Fitting a nanobody to a charged helical surface

A helical surface crowded with glutamates, with basic and nonpolar side chains scattered among them, poses an awkward chemical problem: a binder cannot cover the greasy parts without also displacing water from nearby charges. The target here, a nucleoside-diphosphate sugar epimerase from Paenibacillus (possibly one domain of it), presents such a site.

Target sequence: MNNLQSKYETLLEEERLLADKIESCEECVEAILDYIAKKADTIHVLTAEEIVSAVHAIGKDLQTELLHVKLERSIVSNKLSGVL

Starting nanobody sequence: DVQLVESGGGLVQPGGSLRLSCAASGFTFSRYAVGWFRQAPGKEREFIGAIVGIGGNIYYADSEQGRFTISRDNSKNTLYLQMNSLRPEDTAVYYCAKTSPMLQFWDDANLIRYWGQGTLVTVSS

This is the structural model for those sequences.
Amino acid sequence: MNNLQSKYETLLEEERLLADKIESCEECVEAILDYIAKKADTIHVLTAEEIVSAVHAIGKDLQTELLHVKLERSIVSNKLSGVL
Amino acid sequence: DVQLVESGGGLVQPGGSLRLSCAASGFTFSRYAVGWFRQAPGKEREFIGAIVGIGGNIYYADSEQGRFTISRDNSKNTLYLQMNSLRPEDTAVYYCAKTSPMLQFWDDANLIRYWGQGTLVTVSS
């Protein structure tokens, strides 16, 4: 029971950390888009699109990881409540 | 610096109505998901609803149907919650939250980083 409760708490913290990383990706995308808008006449557009796509891909991978962690926590939660 | 300031809470009789406001600053309001949660004494924060994405789609908790309406005014950076047909069980502290559209779990309070201070709504005779 203490080991299972400890695993539950660890998974919650992992979810919070992943959410923080995803939020950072969003903030970076916003900053890049603002920069692109200011420099539209002088920036190489294809390169700017590649940069935004790379940050979006990082965020997408983090979202997938978060889904896996949430699933594992749900399984642990059900064992703690005796449903499984 | 992200700031969310709720207002409009107070005492209201059962069956009454109340409109809450959340003034937002420190981020591009129209680009982020923003939403309402509430916390009754001794309970966890409960999702009410959110406006997500640039298109402004509104999602309500399955348990909150027909009585509450969420809206926003991007020109004022303000999120609103119109509450009608209030009941004593609606008594709670109401919180505004900023979430990321990229997160896709904008209804999970554990994942939300940015909160207002809350405004108390009391529904009592």

Nothing here is measured in a lab: every structure and every effect is a computed prediction. Residues are numbered sequentially along each chain, not by an antibody scheme. Target residues are always marked as such, and all others belong to the nanobody. Each candidate is made from the best design so far, called the parent, and compared with it.

Problem 1. Leu111, in the CDR3 loop, rests against target Glu15 and Ala19. What does Leu111Asn do?

Solution. Predicted binding is about the same, and the starting design remains the parent. The model cannot place this candidate with confidence, so contacts do not explain the result.

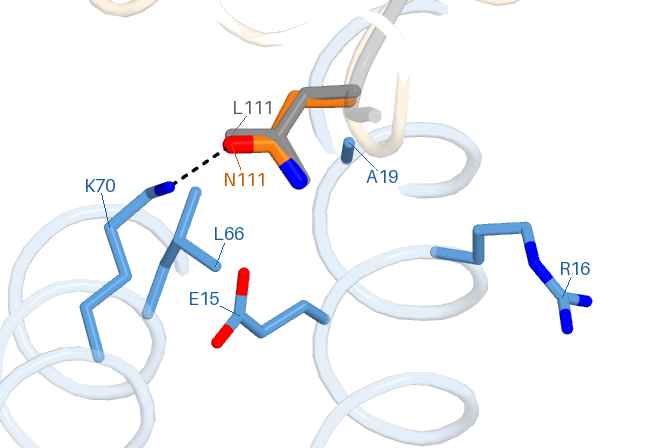
Leu111Asn, with the old side chain in gray, the new one in orange, and target Glu15, Arg16, Ala19, Leu66 and Lys70 in blue. In every panel, a dashed line is a polar contact in that particular model; the text counts only contacts that most of the models share.

Problem 2. In CDR3, Pro101 grazes target Glu26, while Met102 lies against target Ile22, Cys25 and Glu26. How does Pro101Leu + Met102Trp fare?

Solution. The pair is predicted to boost binding and is carried forward. Leu101 still only grazes target Glu26. Trp102 keeps methionine's partners and adds target Val29, His56 and Gly59. Elsewhere, Asn110 and Arg113 gain hydrogen bonds to the backbone of target Leu12 and Asp20, respectively. The broad indole ring probably helps by covering more surface, though this candidate does not separate the two swaps.

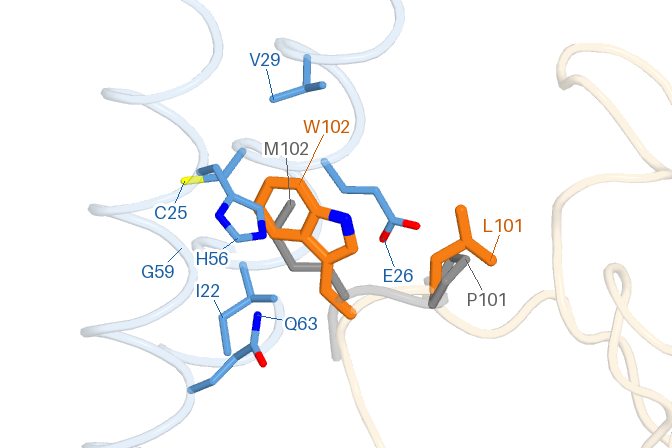
Pro101Leu + Met102Trp beside target Ile22, Cys25, Glu26, Val29, His56, Gly59 and Gln63.

Problem 3. Further along CDR3, the parent's Phe105 touches target Leu66 and Lys70, and Trp106 has no lasting target contact. What follows from Phe105Trp + Trp106Phe?

Solution. This candidate becomes the parent, as it is predicted to boost binding. Trp105 reaches target Leu67 as well as Leu66 and Lys70, while Phe106 finds no steady partner. A larger ring plausibly suits the leucines and the lysine's hydrocarbon stem, but either swap could be responsible.

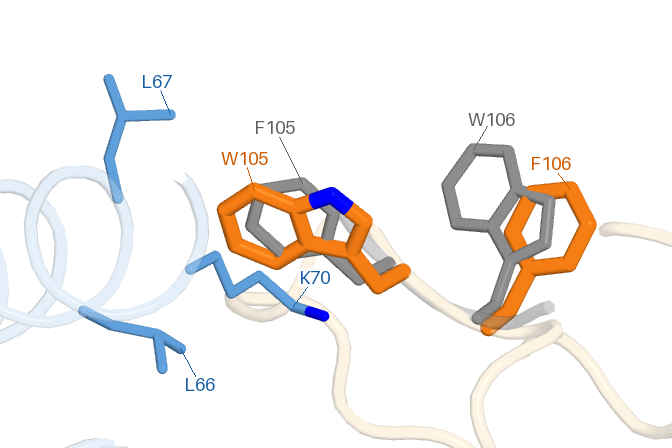
Phe105Trp + Trp106Phe with target Leu66, Leu67 and Lys70.

Problem 4. Val52, in CDR2, makes no steady contact with the target. What is the effect of Val52Ile?

Solution. Predicted binding hardly moves, and the swap is dropped. Ile52 also lacks a partner. A hydrogen bond appears between the Trp102 backbone and target Gln63, without evident benefit.

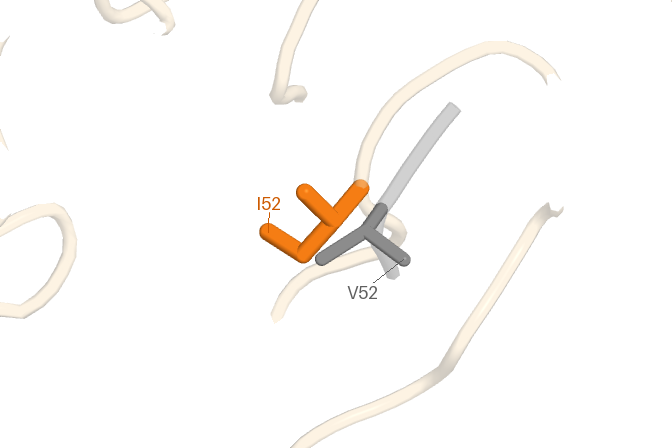
Val52Ile, with no target residue near enough to draw.

Problem 5. Trp102 covers target Ile22, Cys25, Glu26, Val29, His56 and Gly59, and Trp105 covers target Leu66, Leu67 and Lys70. What happens with Trp102Asn + Trp105Glu?

Solution. Together they are predicted to diminish binding sharply, so the parent stays. No reliable pose emerges. Smaller polar side chains probably cannot replace two large rings on these largely nonpolar patches, although each swap's share is unknown.

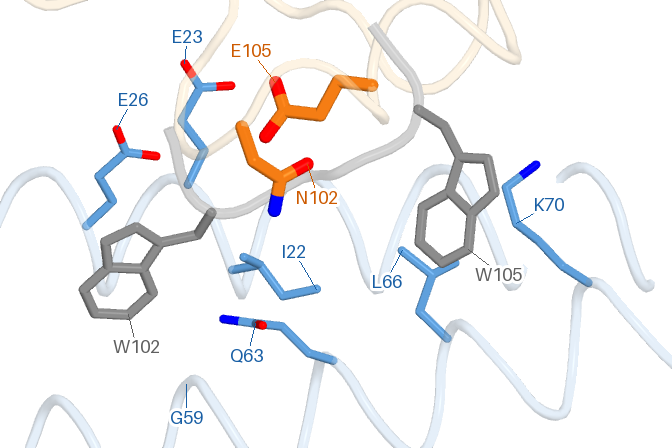
Trp102Asn + Trp105Glu laid onto the parent's pose, with target Ile22, Glu23, Glu26, Gly59, Gln63, Leu66 and Lys70.

Problem 6. Asp108, in CDR3, forms a salt bridge with target Lys70 but also sits near the like charge of target Glu15. How does Asp108Lys fare?

Solution. Reversing the charge is predicted to diminish binding greatly, and Asp108 is retained. The candidate's placement is uncertain. Lysine likely turns attraction to target Lys70 into repulsion, which any pairing with target Glu15 fails to offset.

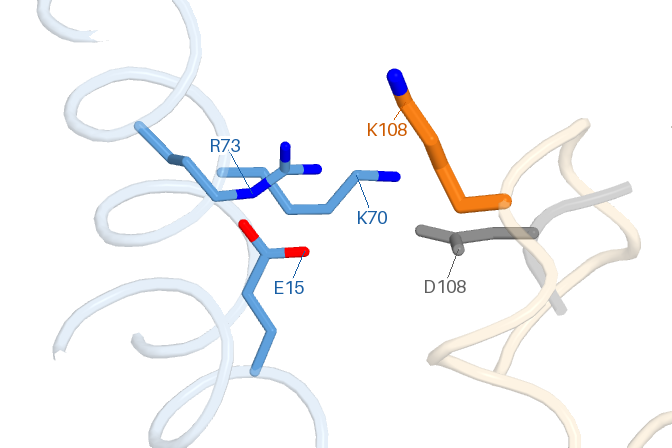
Asp108Lys among target Glu15, Lys70 and Arg73.

Problem 7. Trp102 spans target Ile22, Cys25, Glu26, Val29, His56 and Gly59. What does Trp102Met, a return to the starting residue, do?

Solution. The reversal is predicted to diminish binding steeply and is discarded. It yields no trustworthy pose. Because only position 102 changes, tryptophan itself matters in this parent, probably because a slim, flexible chain cannot cover what a broad ring does.

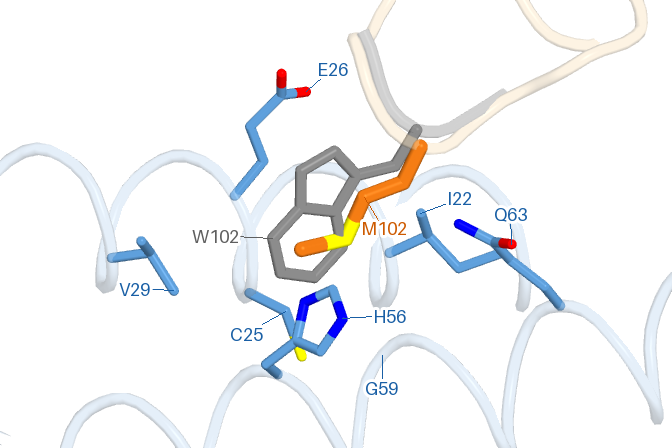
Trp102Met with target Ile22, Cys25, Glu26, Val29, His56, Gly59 and Gln63.

Problem 8. Arg113, in CDR3, forms salt bridges with target Asp20 and Glu27, leans on target Glu23, and hydrogen-bonds to target Ser24 and the backbone of target Asp20. What comes of Arg113Phe?

Solution. It is predicted to diminish binding, and arginine stays. Phe113 settles against target Arg16, Ala19 and Asp20, but the salt bridges and hydrogen bonds are gone. Packing alone seems a poor substitute for positive charge on this acidic stretch.

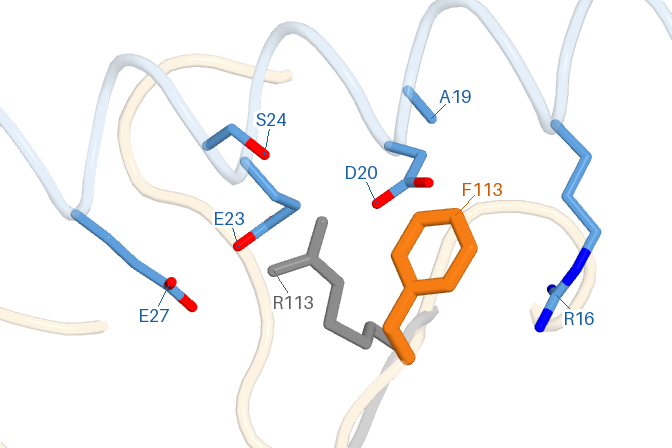
Arg113Phe with target Arg16, Ala19, Asp20, Glu23, Ser24 and Glu27.

Problem 9. Gly55, in CDR2, has no regular partner on the target. What does Gly55Glu do?

Solution. The prediction is essentially unchanged, and the parent stands. Glu55 makes no steady contact either, so its charge is presumably too far away to matter.

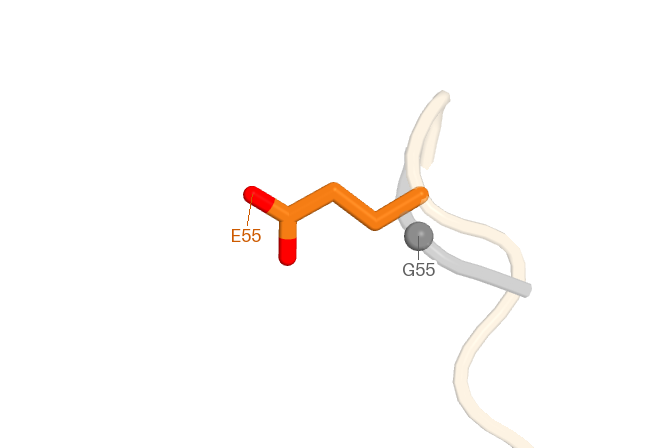
Gly55Glu, with no target residue in drawing range.

Problem 10. Gln104 lies between the two CDR3 tryptophans and, in this parent, has no steady target contact. How does Gln104Pro fare?

Solution. Proline is predicted to boost binding and joins the parent. It has no steady contact itself, but Ser100 now rests on target Glu23 and the Trp102 backbone hydrogen-bonds to target Gln63. Proline restricts backbone motion and may hold the loop in a suitable shape. The hydrogen bond alone is a doubtful explanation, since it also appears with Val52Ile.

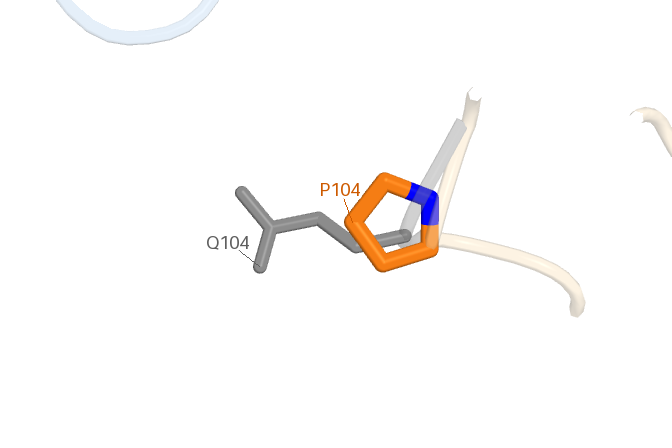
Gln104Pro, with no target residue close enough to show.

Problem 11. Leu111 touches target Glu15 and Ala19, while Arg113 engages target Asp20, Glu23, Ser24 and Glu27. What is the effect of Leu111Trp + Arg113Lys?

Solution. The combination is predicted to diminish binding severely and is not kept. With no dependable pose, the reasons are tentative: tryptophan may be too bulky at 111, or lysine, despite its charge, may not reproduce arginine's spread of hydrogen bonds.

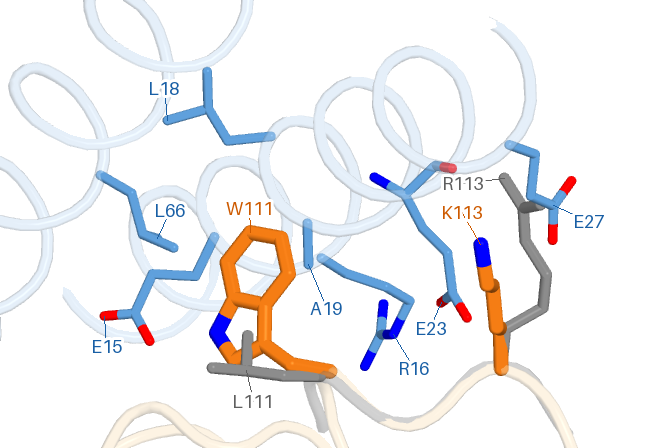
Leu111Trp + Arg113Lys laid onto the parent's pose, with target Glu15, Arg16, Leu18, Ala19, Glu23, Glu27 and Leu66.

Problem 12. Val52 still has no lasting target contact. What does Val52Ile do in the parent that carries Pro104?

Solution. Once more, predicted binding stays level and valine is kept. Ile52 gains no contact, suggesting that its extra carbon has nothing on the target to reach.

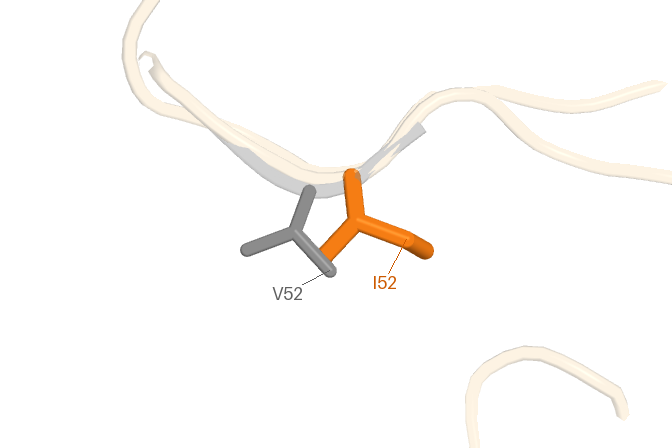
Val52Ile, with no target residue near enough to appear.

Problem 13. Trp102 lies across target Ile22, Cys25, Glu26, Val29, His56 and Gly59, and its backbone bonds to target Gln63. What follows from Trp102Asn alone?

Solution. This swap is predicted to diminish binding drastically, so Trp102 remains. The model settles on no clear pose. Both polar asparagine and nonpolar methionine fall far short here, which points to the size and shape of the ring.

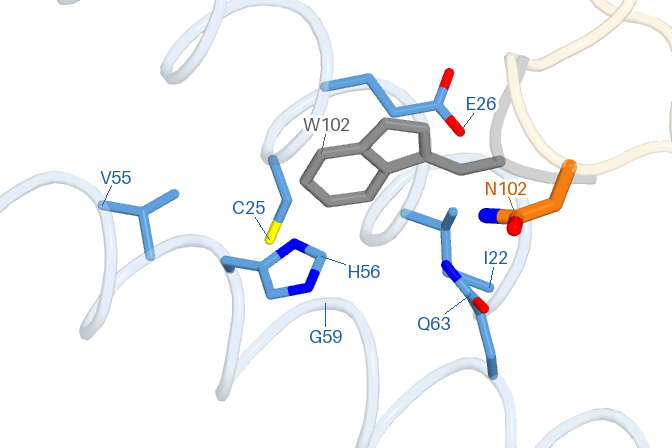
Trp102Asn with target Ile22, Cys25, Glu26, Val55, His56, Gly59 and Gln63.

Problem 14. Trp105 sits on target Leu66, Leu67 and Lys70. Asn110, also in CDR3, lies against target Arg16 and hydrogen-bonds to it and to the backbone of target Leu12. How does Trp105Val + Asn110Phe fare?

Solution. The parent stays, because the pair is predicted to diminish binding by a wide margin. New contacts cannot be read reliably. Valine offers much less surface and the phenylalanine side chain cannot make asparagine's hydrogen bonds, so either or both could be the cause.

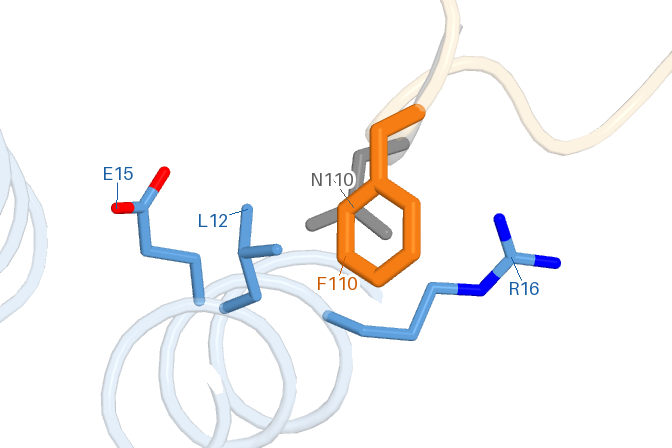
The Asn110Phe swap with target Leu12, Glu15 and Arg16.

Problem 15. Asn57, in CDR2, makes no consistent target contact. What happens with Asn57Thr?

Solution. There is no appreciable change in predicted binding, and the swap is set aside. Thr57 likewise lacks a partner, consistent with CDR2 lying outside the interface.

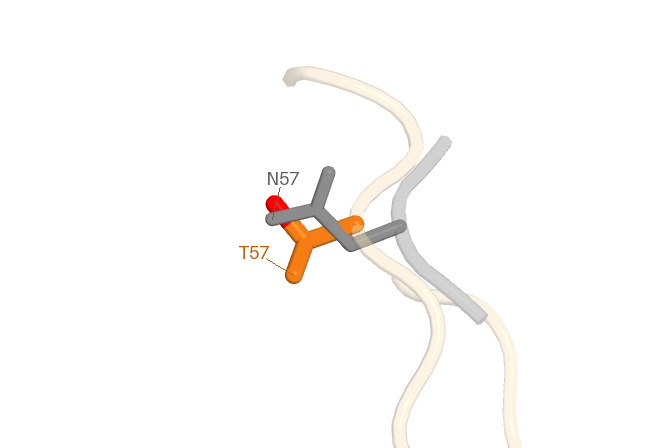
Asn57Thr, with no target residue close enough to draw.

Problem 16. Arg31, in CDR1, just brushes target Glu30. What does Arg31Leu do?

Solution. Leucine is predicted to diminish binding, so Arg31 stays. Leu31 has no steady contact, and the interface shifts. Thr28 hydrogen-bonds to target Glu30, Tyr32 rests on that same residue, and the Trp102 backbone bonds to target Glu26 instead of target Gln63. Ser100 loses target Glu23, and Leu103 loses target Ala19. Arginine's charge may help orient the nanobody over this acidic surface.

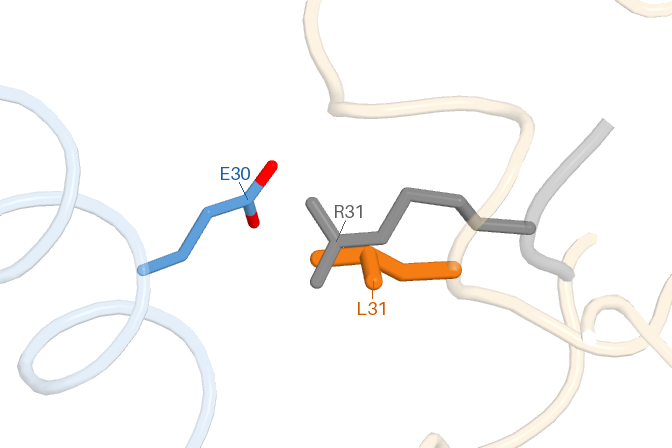
Arg31Leu beside target Glu30.

Problem 17. Ala33, in CDR1, has no steady partner on the target. What is the effect of Ala33Val?

Solution. The swap is predicted to boost binding and is kept. Val33 has no steady target contact either, so contacts do not explain the gain. Firmer packing within the nanobody is one possibility.

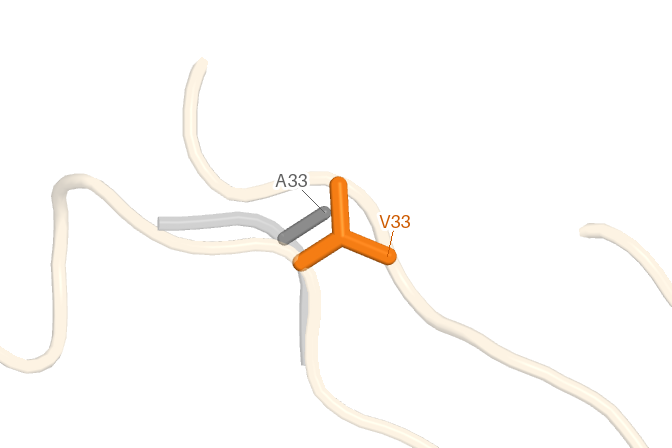
Ala33Val, with no target residue within drawing distance.

This last candidate is the best overall. It carries Ala33Val + Pro101Leu + Met102Trp + Gln104Pro + Phe105Trp + Trp106Phe, which together are predicted to boost binding greatly over the start, although confidence in the modelled interface is only moderate.

Final nanobody sequence: DVQLVESGGGLVQPGGSLRLSCAASGFTFSRYVVGWFRQAPGKEREFIGAIVGIGGNIYYADSEQGRFTISRDNSKNTLYLQMNSLRPEDTAVYYCAKTSLWLPWFDDANLIRYWGQGTLVTVSS

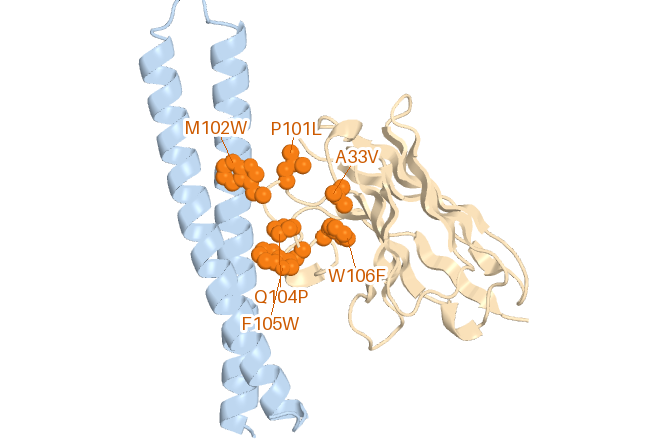
The whole final complex, with the target in pale blue, the nanobody in pale orange and the side chains that differ from the start as orange spheres.

The predictions favor an interface carried by CDR3. The clearest preference is for tryptophan at 102, reaching from target Ile22 and Val29 across to target His56 and Gly59. A large aromatic at 105 appears to suit target Leu66, Leu67 and Lys70, though it is never tested alone. Leu103 and Leu111 add packing around target Ala19.

Around these, the favored side chains complement their neighbors: an acid at 108 for target Lys70, arginine at 113 for target Asp20 and Glu27, and probably a small hydrogen-bonding residue at 110 for target Arg16. Lys98 pairs with target Glu23 and Tyr114 with target Glu27, but neither is varied. Pro104, Val33 and Arg31 are favored despite little or no direct contact, whereas the CDR2 swaps make no difference. The predictions argue against shrinking 102, reversing the charge at 108, or trading the arginine at 31 or 113 for a nonpolar side chain.